# Side-chain replacements in a minibinder against a Toprim domain protein

The target was a Toprim domain-containing protein from Aquificota, possibly a single domain of a larger chain. Its binding site joined two helical segments to neighbouring loops and strands, offering acidic side chains, exposed backbone and small patches for packing. All structures and effects on binding described here were predicted in silico, not measured.

Target sequence: MEKPLSAFVRDLREASKDRAVLVEGKKDRESLIKLGIKNVFTLGGKRFADLPDMLEDFSEVILLFDLDKHGERINRKVRDILSTQGYILIEDFRERMRGLNLLFVEELYEKVRDADSYFGTGQAHKVKLKSP

Starting minibinder, 85 residues: NIVEYLEELIEAVEDADKEEIFELLEEQIKILEKEENDEQSKELYKALKRVYKKLKPIEDKLSDEEMQEHLKNTFKANIKFYENQ

Computed backbone of the complex, before any changes:
């Protein structure tokens, strides 16, 4: 039986093959790239009005911002700008982060690595996070 | 005015199938190309061309109803944008 976190990563990886994945910064992007996620773009150093030029080759954009107040504000601003330009905005993965108690995108690689290490090594320090 | 124009587009796409939607967009793009005499009309022309460009490659991924809903939301977002200018 596949764990919810693993299913999330697999589904995101598959969806990213022909869709842009938009995150806030370099640490978010690095985390996703280590997980094999494709087409990851950051807001770094760009005005929100410049996003359509960066995303010119895509019709669909996965919005994956942190679930705190800062990330929500960014998500709304990006949604407002891209919605005027006809992009299909996919927020399902961000909502799935909520169900997995994943607050920060930059943590995804470490959480997956720790889960794999836990099952592979059986370290007692991580036993309280239990999963079969 | 632009808001009234966008409201008319929303009404036009509400019951249109995908073929009718693309024909509508093509027609409106041609009209706006001939009438791009001010900055708002130029911006709307460019926005409609981008909408067309974003939808055409994925038309097979959307049902008629999904495309209708997407376009209505896109035009509503543009209304919000122009109302805040």
């Amino acid at each position: 039986m596949e764990k919810p976190l693993s299913a999330f990563v697999r589904d995101l990886r598959e969806a990213s093959k022909d869709r842009a994945v938009l995150v806030e910064g370099k640490k978010d992007r690095e985390s996703l790239i280590k997980l094999g996620i494709k087409n990851v773009f950051t807001l770094g150093g760009k005005r929100f009005a410049d996003l359509p030029d960066m995303l010119e080759d895509f019709s669909e954009v996965i919005l994956l911002f942190d679930l705190d107040k800062h990330g929500e504000r960014i998500n709304r601003k990006v949604r407002d700008i891209l919605s005027t330009q006809g992009y299909i905005l996919i927020e399902d993965f961000r909502e799935r982060m909520r169900g997995l108690n994943l607050l920060f995108v930059e943590e995804l690689y470490e959480k997956v690595r720790d889960a794999d290490s836990y099952f592979g090594t059986g370290q007692a320090h991580k036993v309280k996070l239990k999963s079969p | 005015n632009i808001v009234e124009y966008l409201e008319e587009l929303i009404e036009a796409v509400e019951d249109a199938d995908k073929e009718e939607i693309f024909e509508l967009l093509e027609e409106q793009i041609k009209i706006l190309e001939k009438e791009e005499n001010d900055e708002q009309s130029k911006e709307l022309y460019k926005a409609l061309k981008r909408v067309y460009k974003k939808l055409k490659p994925i038309e097979d991924k959307l049902s008629d109803e999904e495309m209708q809903e997407h376009l209505k939301n896109t035009f509503k977002a543009n209304i919000k944008f122009y109302e805040n200018q």

The site lay mainly along target residues Pro52 to Glu60 and Asp80 to Ile88, facing the binder's third and fourth helices and the loop between them. Every replacement was made in the binder, and each step was compared with the current lead, initially the starting design.

## Replacements at Val51, Lys53, Lys54 and Lys80

With leucine in place of Val51, histidine in place of Lys53 and Lys80, and tyrosine in place of Lys54, the first variant underperformed by a wide margin in silico. It could not be placed reliably on the target. Lys53 had formed a salt bridge with target Glu56, and Lys54 had hydrogen-bonded to the backbone there and at Phe58. Losing these amines probably mattered, although no replacement was isolated.

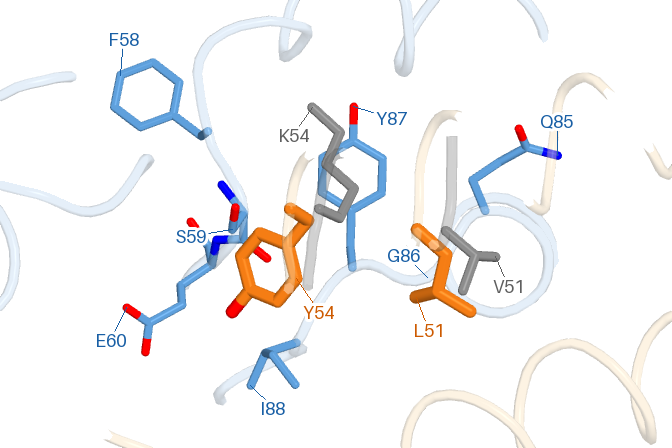
Tyrosine in place of Lys54 and leucine in place of Val51, overlaid on the earlier pose near target Phe58, Ser59 and Gly86, with old side chains gray, new ones orange and target residues blue. Here and below, any dashes link polar atoms that lie close in one sampled model; the text follows the consensus of the predictions, so the two can differ.

## Tyrosine in place of Arg50

Tyrosine in place of Arg50, in helix 3, underperformed heavily in silico. Arginine had lain against target Pro52 and Gln85 and hydrogen-bonded to the latter, whereas tyrosine kept only the packing on Gln85. Binder Lys54 and His70 also lost some packing. A rigid ring apparently could not reproduce arginine's flexible, polar reach.

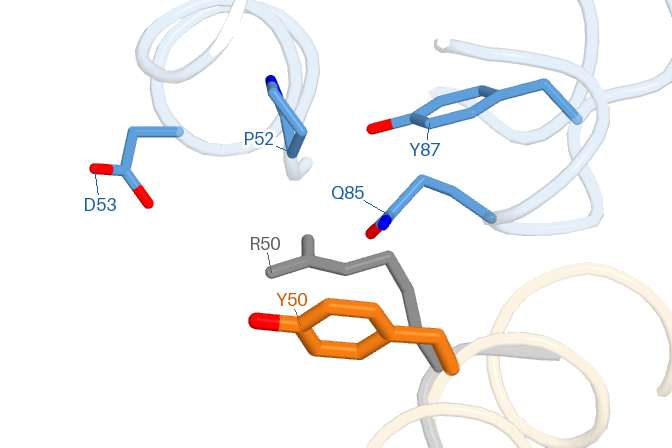
Tyrosine in place of Arg50, near target Pro52, Asp53 and Gln85.

## Tryptophan in place of Lys54

Tryptophan in place of Lys54, also in helix 3, greatly underperformed the current lead in silico. The backbone hydrogen bonds to target Glu56 and Phe58 vanished, and the indole rested on Ser59, Glu60 and Ile88. The binder shifted, gaining packing around target Gln85 to Tyr87 but losing the salt bridge from its Lys53. The result suggested that added packing could not substitute for a slender amine reaching the target backbone.

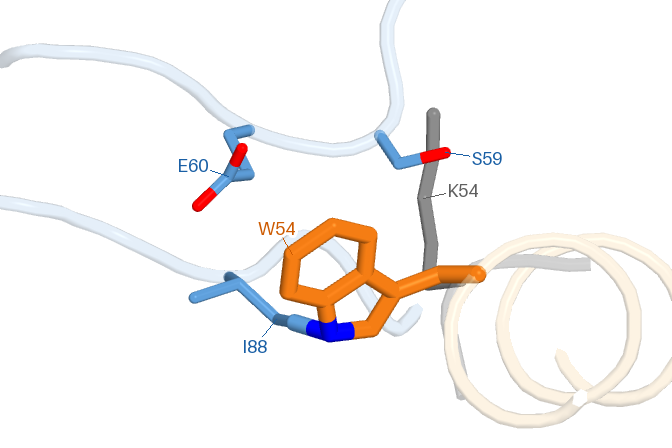
Tryptophan in place of Lys54, near target Ser59, Glu60 and Ile88, with the old binder overlaid on the new pose.

## Replacements at Ala47, Lys61, His70 and Ala77

Asparagine in place of Ala47, arginine in place of Lys61, methionine in place of His70 and threonine in place of Ala77 together underperformed severely in silico. No dependable pose emerged. Arginine retained the charge with which Lys61 had engaged target Asp18 and Glu60, but methionine could not donate His70's hydrogen bond to the target Gly86 backbone. Threonine may also have crowded target Ser83 and Thr84.

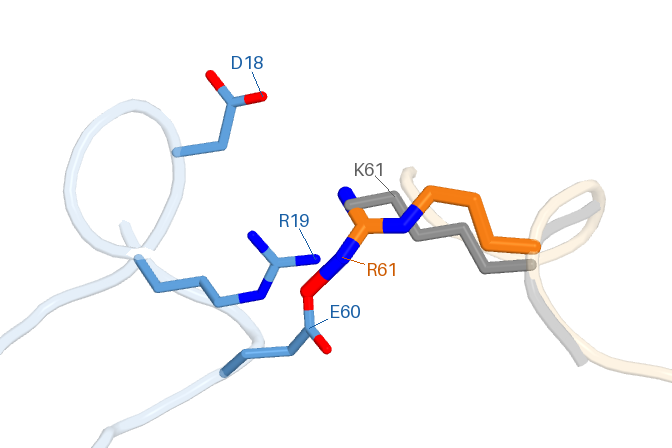
Arginine in place of Lys61, near target Asp18, Arg19 and Glu60.

## Glycine in place of Lys80

Glycine in place of Lys80 underperformed in silico. The lysine had only grazed target Asp80, and glycine made no lasting contact. Removing a positive charge near that acid, or loosening helix 4, could have accounted for the decline.

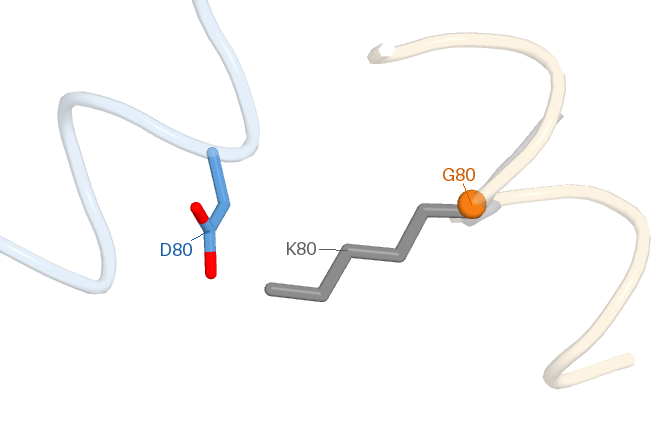
Glycine in place of binder Lys80, near target Asp80.

## Methionine in place of Leu71

Methionine in place of Leu71, in helix 4, outperformed the starting design in silico and became the current lead. Neither residue consistently touched the target, but binder Val51 now packed against target Gly86. The more flexible methionine may have let the helices settle differently, making the benefit indirect.

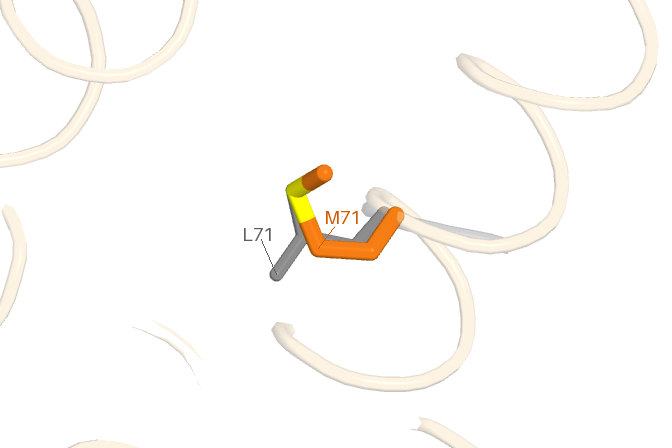
Methionine in place of Leu71, with no target residue close enough to show.

## Replacements at Lys54, Leu55, Thr74 and Lys80

A variant with aspartate in place of Lys54, tryptophan in place of Leu55, histidine in place of Thr74 and asparagine in place of Lys80 underperformed drastically in silico. Its position on the target was uncertain. Aspartate put a negative charge where an amine had met backbone oxygens, and asparagine could not keep the salt bridge that Lys80 made with target Asp80 in the current lead. The two new rings also added bulk near target Gly86.

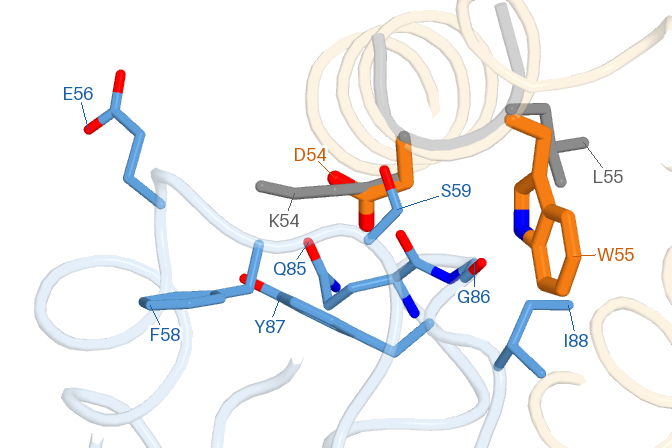
Aspartate in place of Lys54 and tryptophan in place of Leu55, overlaid on the earlier pose near target Glu56, Phe58 and Gly86.

## Glutamine in place of Glu43

Glutamine in place of Glu43 matched the current lead in silico and was not kept. This helix 3 position had no stable target contact, whether charged or neutral.

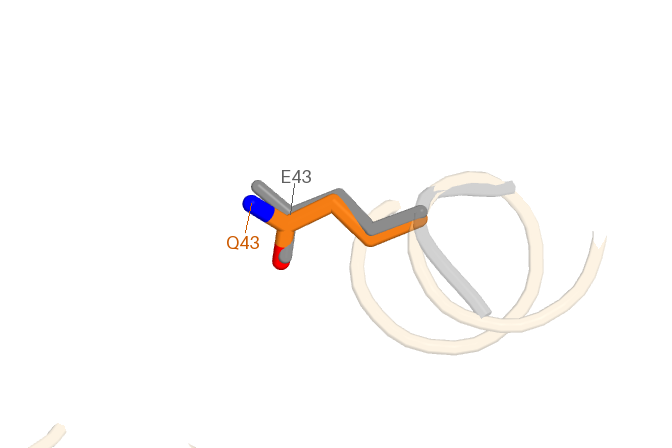
Glutamine in place of Glu43, with no target residue nearby.

## Asparagine in place of Leu48

Asparagine in place of Leu48 underperformed sharply in silico. Although the leucine had made no persistent target contact, the variant lacked a credible pose. Leu48 probably supported helix 3 within the binder's core, where a polar amide would fit poorly.

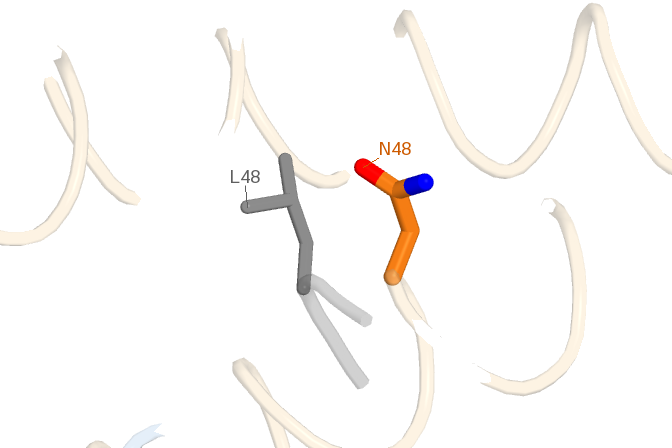
Asparagine in place of Leu48, with no target residue in range.

## Arginine in place of Ile58

Arginine in place of Ile58, in the connecting loop, underperformed in silico. It exchanged packing on target Ser59 and Ile88 for a salt bridge with Glu60, while binder Lys61 lost its own bridge to that acid. Lys54 gained a hydrogen bond to target Tyr87, but the net effect seemed to be hydrophobic contact sacrificed for a merely relocated ion pair.

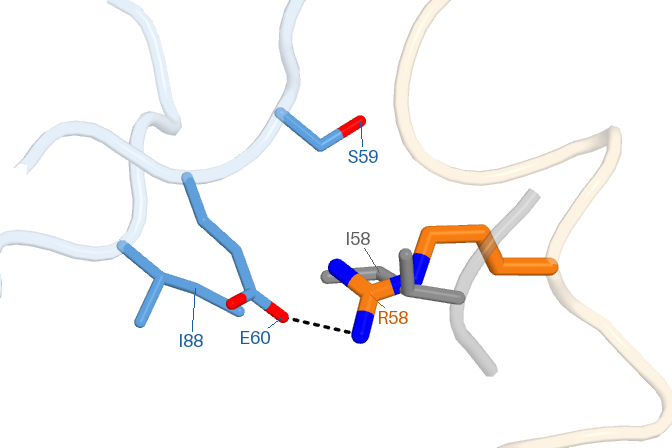
Arginine in place of Ile58, near target Ser59, Glu60 and Ile88.

## Histidine in place of Arg50

Histidine in place of Arg50 underperformed the current lead in silico. It hydrogen-bonded to the target Gln85 backbone and packed on Gln85 and Tyr87, but gave up the Pro52 contact and the salt bridge arginine now made with target Asp53. Like tyrosine, it appeared to lack the necessary reach and charge.

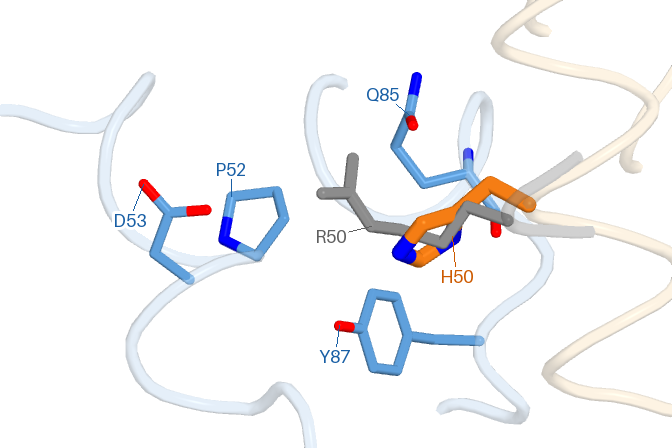
Histidine in place of Arg50, near target Pro52, Asp53, Gln85 and Tyr87.

## Replacements at Glu19, Pro57, Thr74 and Asn78

Aspartate in place of Glu19, isoleucine in place of Pro57, valine in place of Thr74 and glutamine in place of Asn78 performed on a par with the current lead in silico and were set aside. Glutamine preserved asparagine's packing and backbone hydrogen bond at target Thr84. Positions 57 and 74 remained marginal and position 19 out of contact, while binder Ile58 lost its packing on target Ser59.

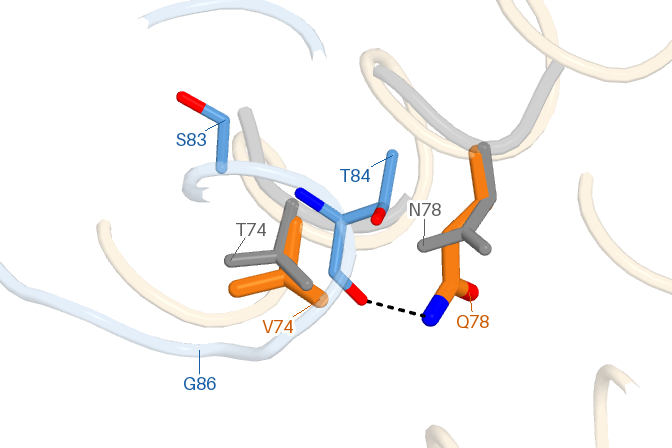
Valine in place of Thr74 and glutamine in place of Asn78, near target Ser83, Thr84 and Gly86.

## Isoleucine in place of Val3

Isoleucine in place of Val3 made no appreciable difference in silico and was dropped. This conservative replacement in helix 1 lay outside the interface.

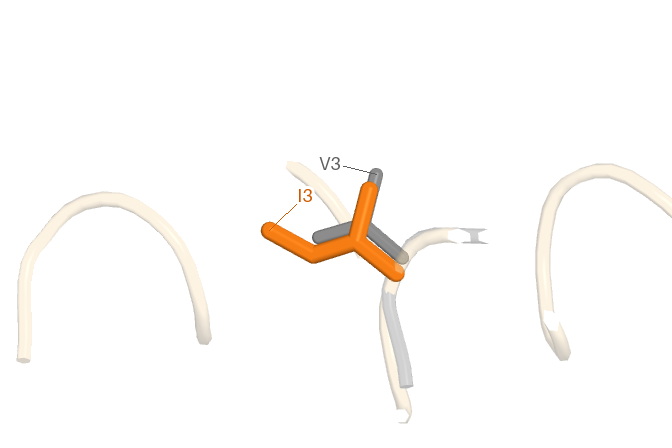
Isoleucine in place of Val3, with no target residue nearby.

## Replacements at Val51, Lys54, Ala77 and Asn78

Phenylalanine in place of Val51 and Asn78, alanine in place of Lys54 and isoleucine in place of Ala77 jointly underperformed by a large margin in silico. No trustworthy complex was obtained. The set removed the side chains that bonded to the target backbone around Glu56 and at Thr84, and enlarged residues already resting on target Ser83 to Gly86. Either effect could have dislodged the binder.

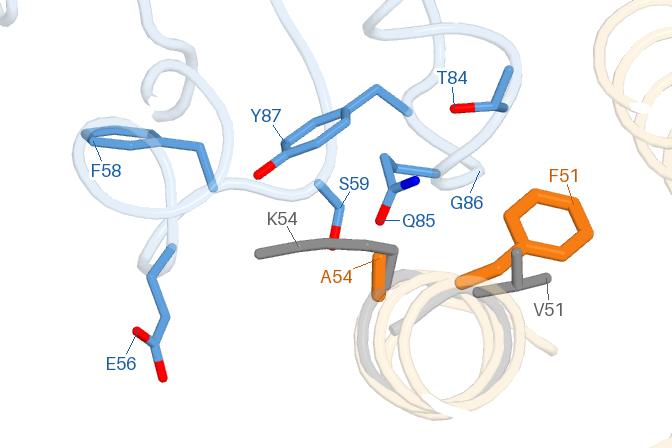
Alanine in place of Lys54 and phenylalanine in place of Val51, overlaid on the earlier pose near target Glu56, Phe58, Gln85 and Gly86.

## Asparagine in place of Glu35

With asparagine in place of Glu35, the design ran level with the current lead in silico and was not adopted. Neither side chain engaged the target from this loop.

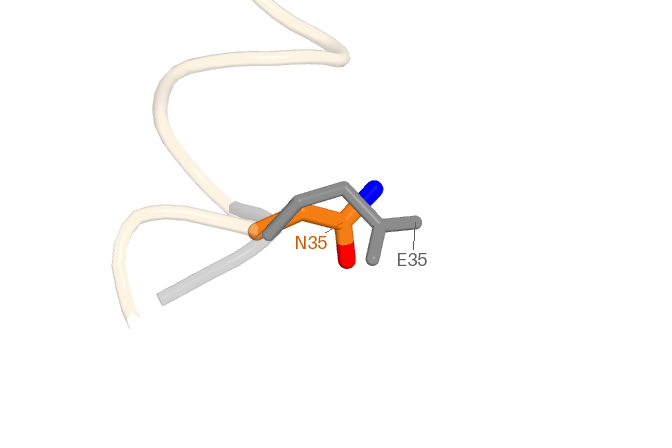
Asparagine in place of Glu35, with no target residue in range.

## Replacements at Ala47, Pro57, Lys61 and His70

Leucine in place of Ala47, serine in place of Pro57, tyrosine in place of Lys61 and asparagine in place of His70 underperformed substantially in silico. Leucine stayed peripheral and serine gained a hydrogen bond to target Ser59, but tyrosine forfeited the Glu60 salt bridge. Asparagine only brushed target Gly86 and Ile88, losing histidine's packing and backbone bond. Binder Val51 and Lys54 lost contacts too, suggesting a broad loosening that new packing by Thr74 did not offset.

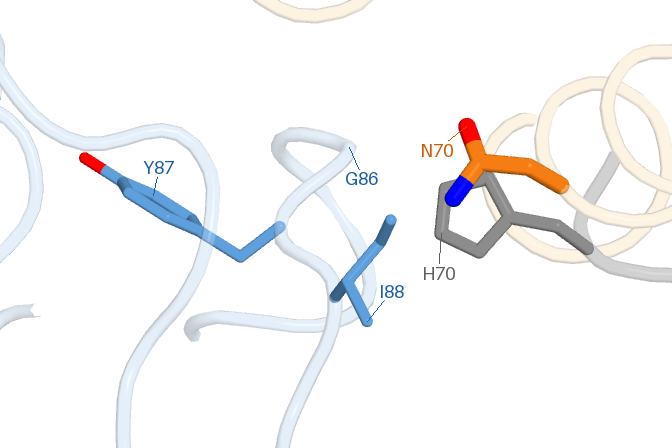
Asparagine in place of His70, near target Gly86, Tyr87 and Ile88.

## Replacements at Glu11, Ala12, Thr74 and Asn78

Lysine in place of Glu11 and Ala12, with valine in place of Thr74 and glutamine in place of Asn78, outperformed the current lead in silico and succeeded it. The contacts offered no explanation: both helix 1 lysines stayed off the target, valine touched it lightly, and glutamine held target Thr84 as asparagine had. Added positive charge might have suited the acidic site, but no replacement could be credited individually.

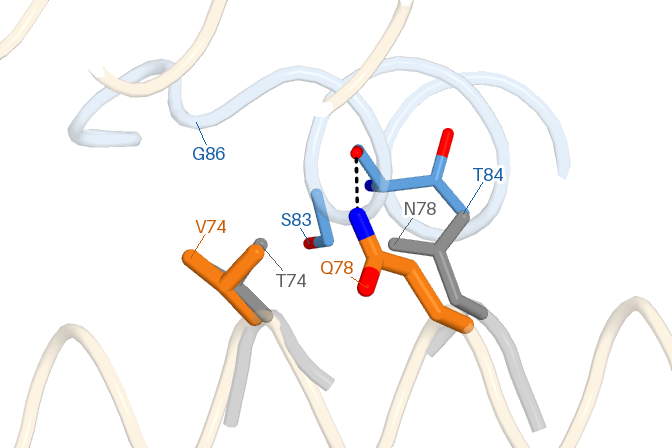
Valine in place of Thr74 and glutamine in place of Asn78, beside target Ser83, Thr84 and Gly86.

## Replacements at Asp17, Glu39, Glu65 and Tyr82

Serine in place of Asp17, proline in place of Glu39, lysine in place of Glu65 and phenylalanine in place of Tyr82 neither outperformed nor underperformed in silico, so the current lead stood. None of these positions held a target contact, and further positive charge brought no evident benefit.

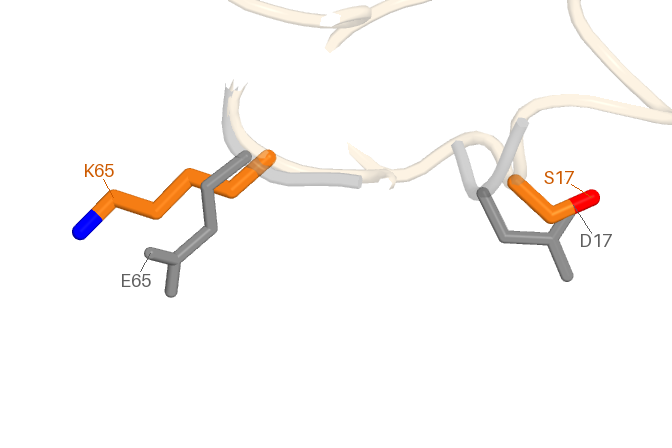
Serine in place of Asp17 and lysine in place of Glu65, with no target residue nearby.

## The final design

The best design carried Lys11, Lys12, Met71, Val74 and Gln78. It far outperformed the starting design in silico, with a confidently modelled interface.

Final sequence: NIVEYLEELIKKVEDADKEEIFELLEEQIKILEKEENDEQSKELYKALKRVYKKLKPIEDKLSDEEMQEHMKNVFKAQIKFYENQ

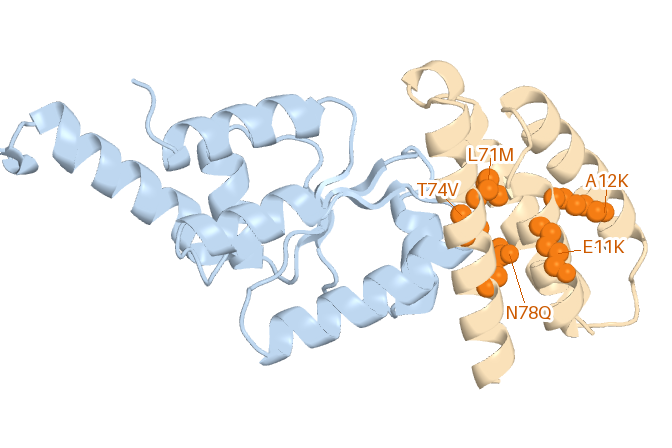
The final complex, with the target pale blue, the binder pale orange and side chains that differ from the start as orange spheres.

## What the target favored

The predictions favored long, positive side chains on binder helix 3: Arg50 spanning target Pro52, Asp53 and Gln85, and Lys54 reaching the backbone of target Glu56 and Phe58. Binder Lys53, Lys61 and Lys80 paired with target Glu56, Glu60 and Asp80, respectively. Hydrophobic Ile58 covered target Ser59 and Ile88, while His70 and an amide at position 78 bonded to the target backbone at Gly86 and Thr84. Compact Val51 and Ala77 fitted the target's Ser83 to Gly86 stretch, although they, like Lys53, Lys61 and His70, were never varied alone.

The predictions disfavored rings at binder positions 50 and 54, arginine at 58, glycine at 80 and a polar amide at 48. Gains came from preserving the main interface contacts while adjusting residues behind and around them, most clearly with methionine at position 71.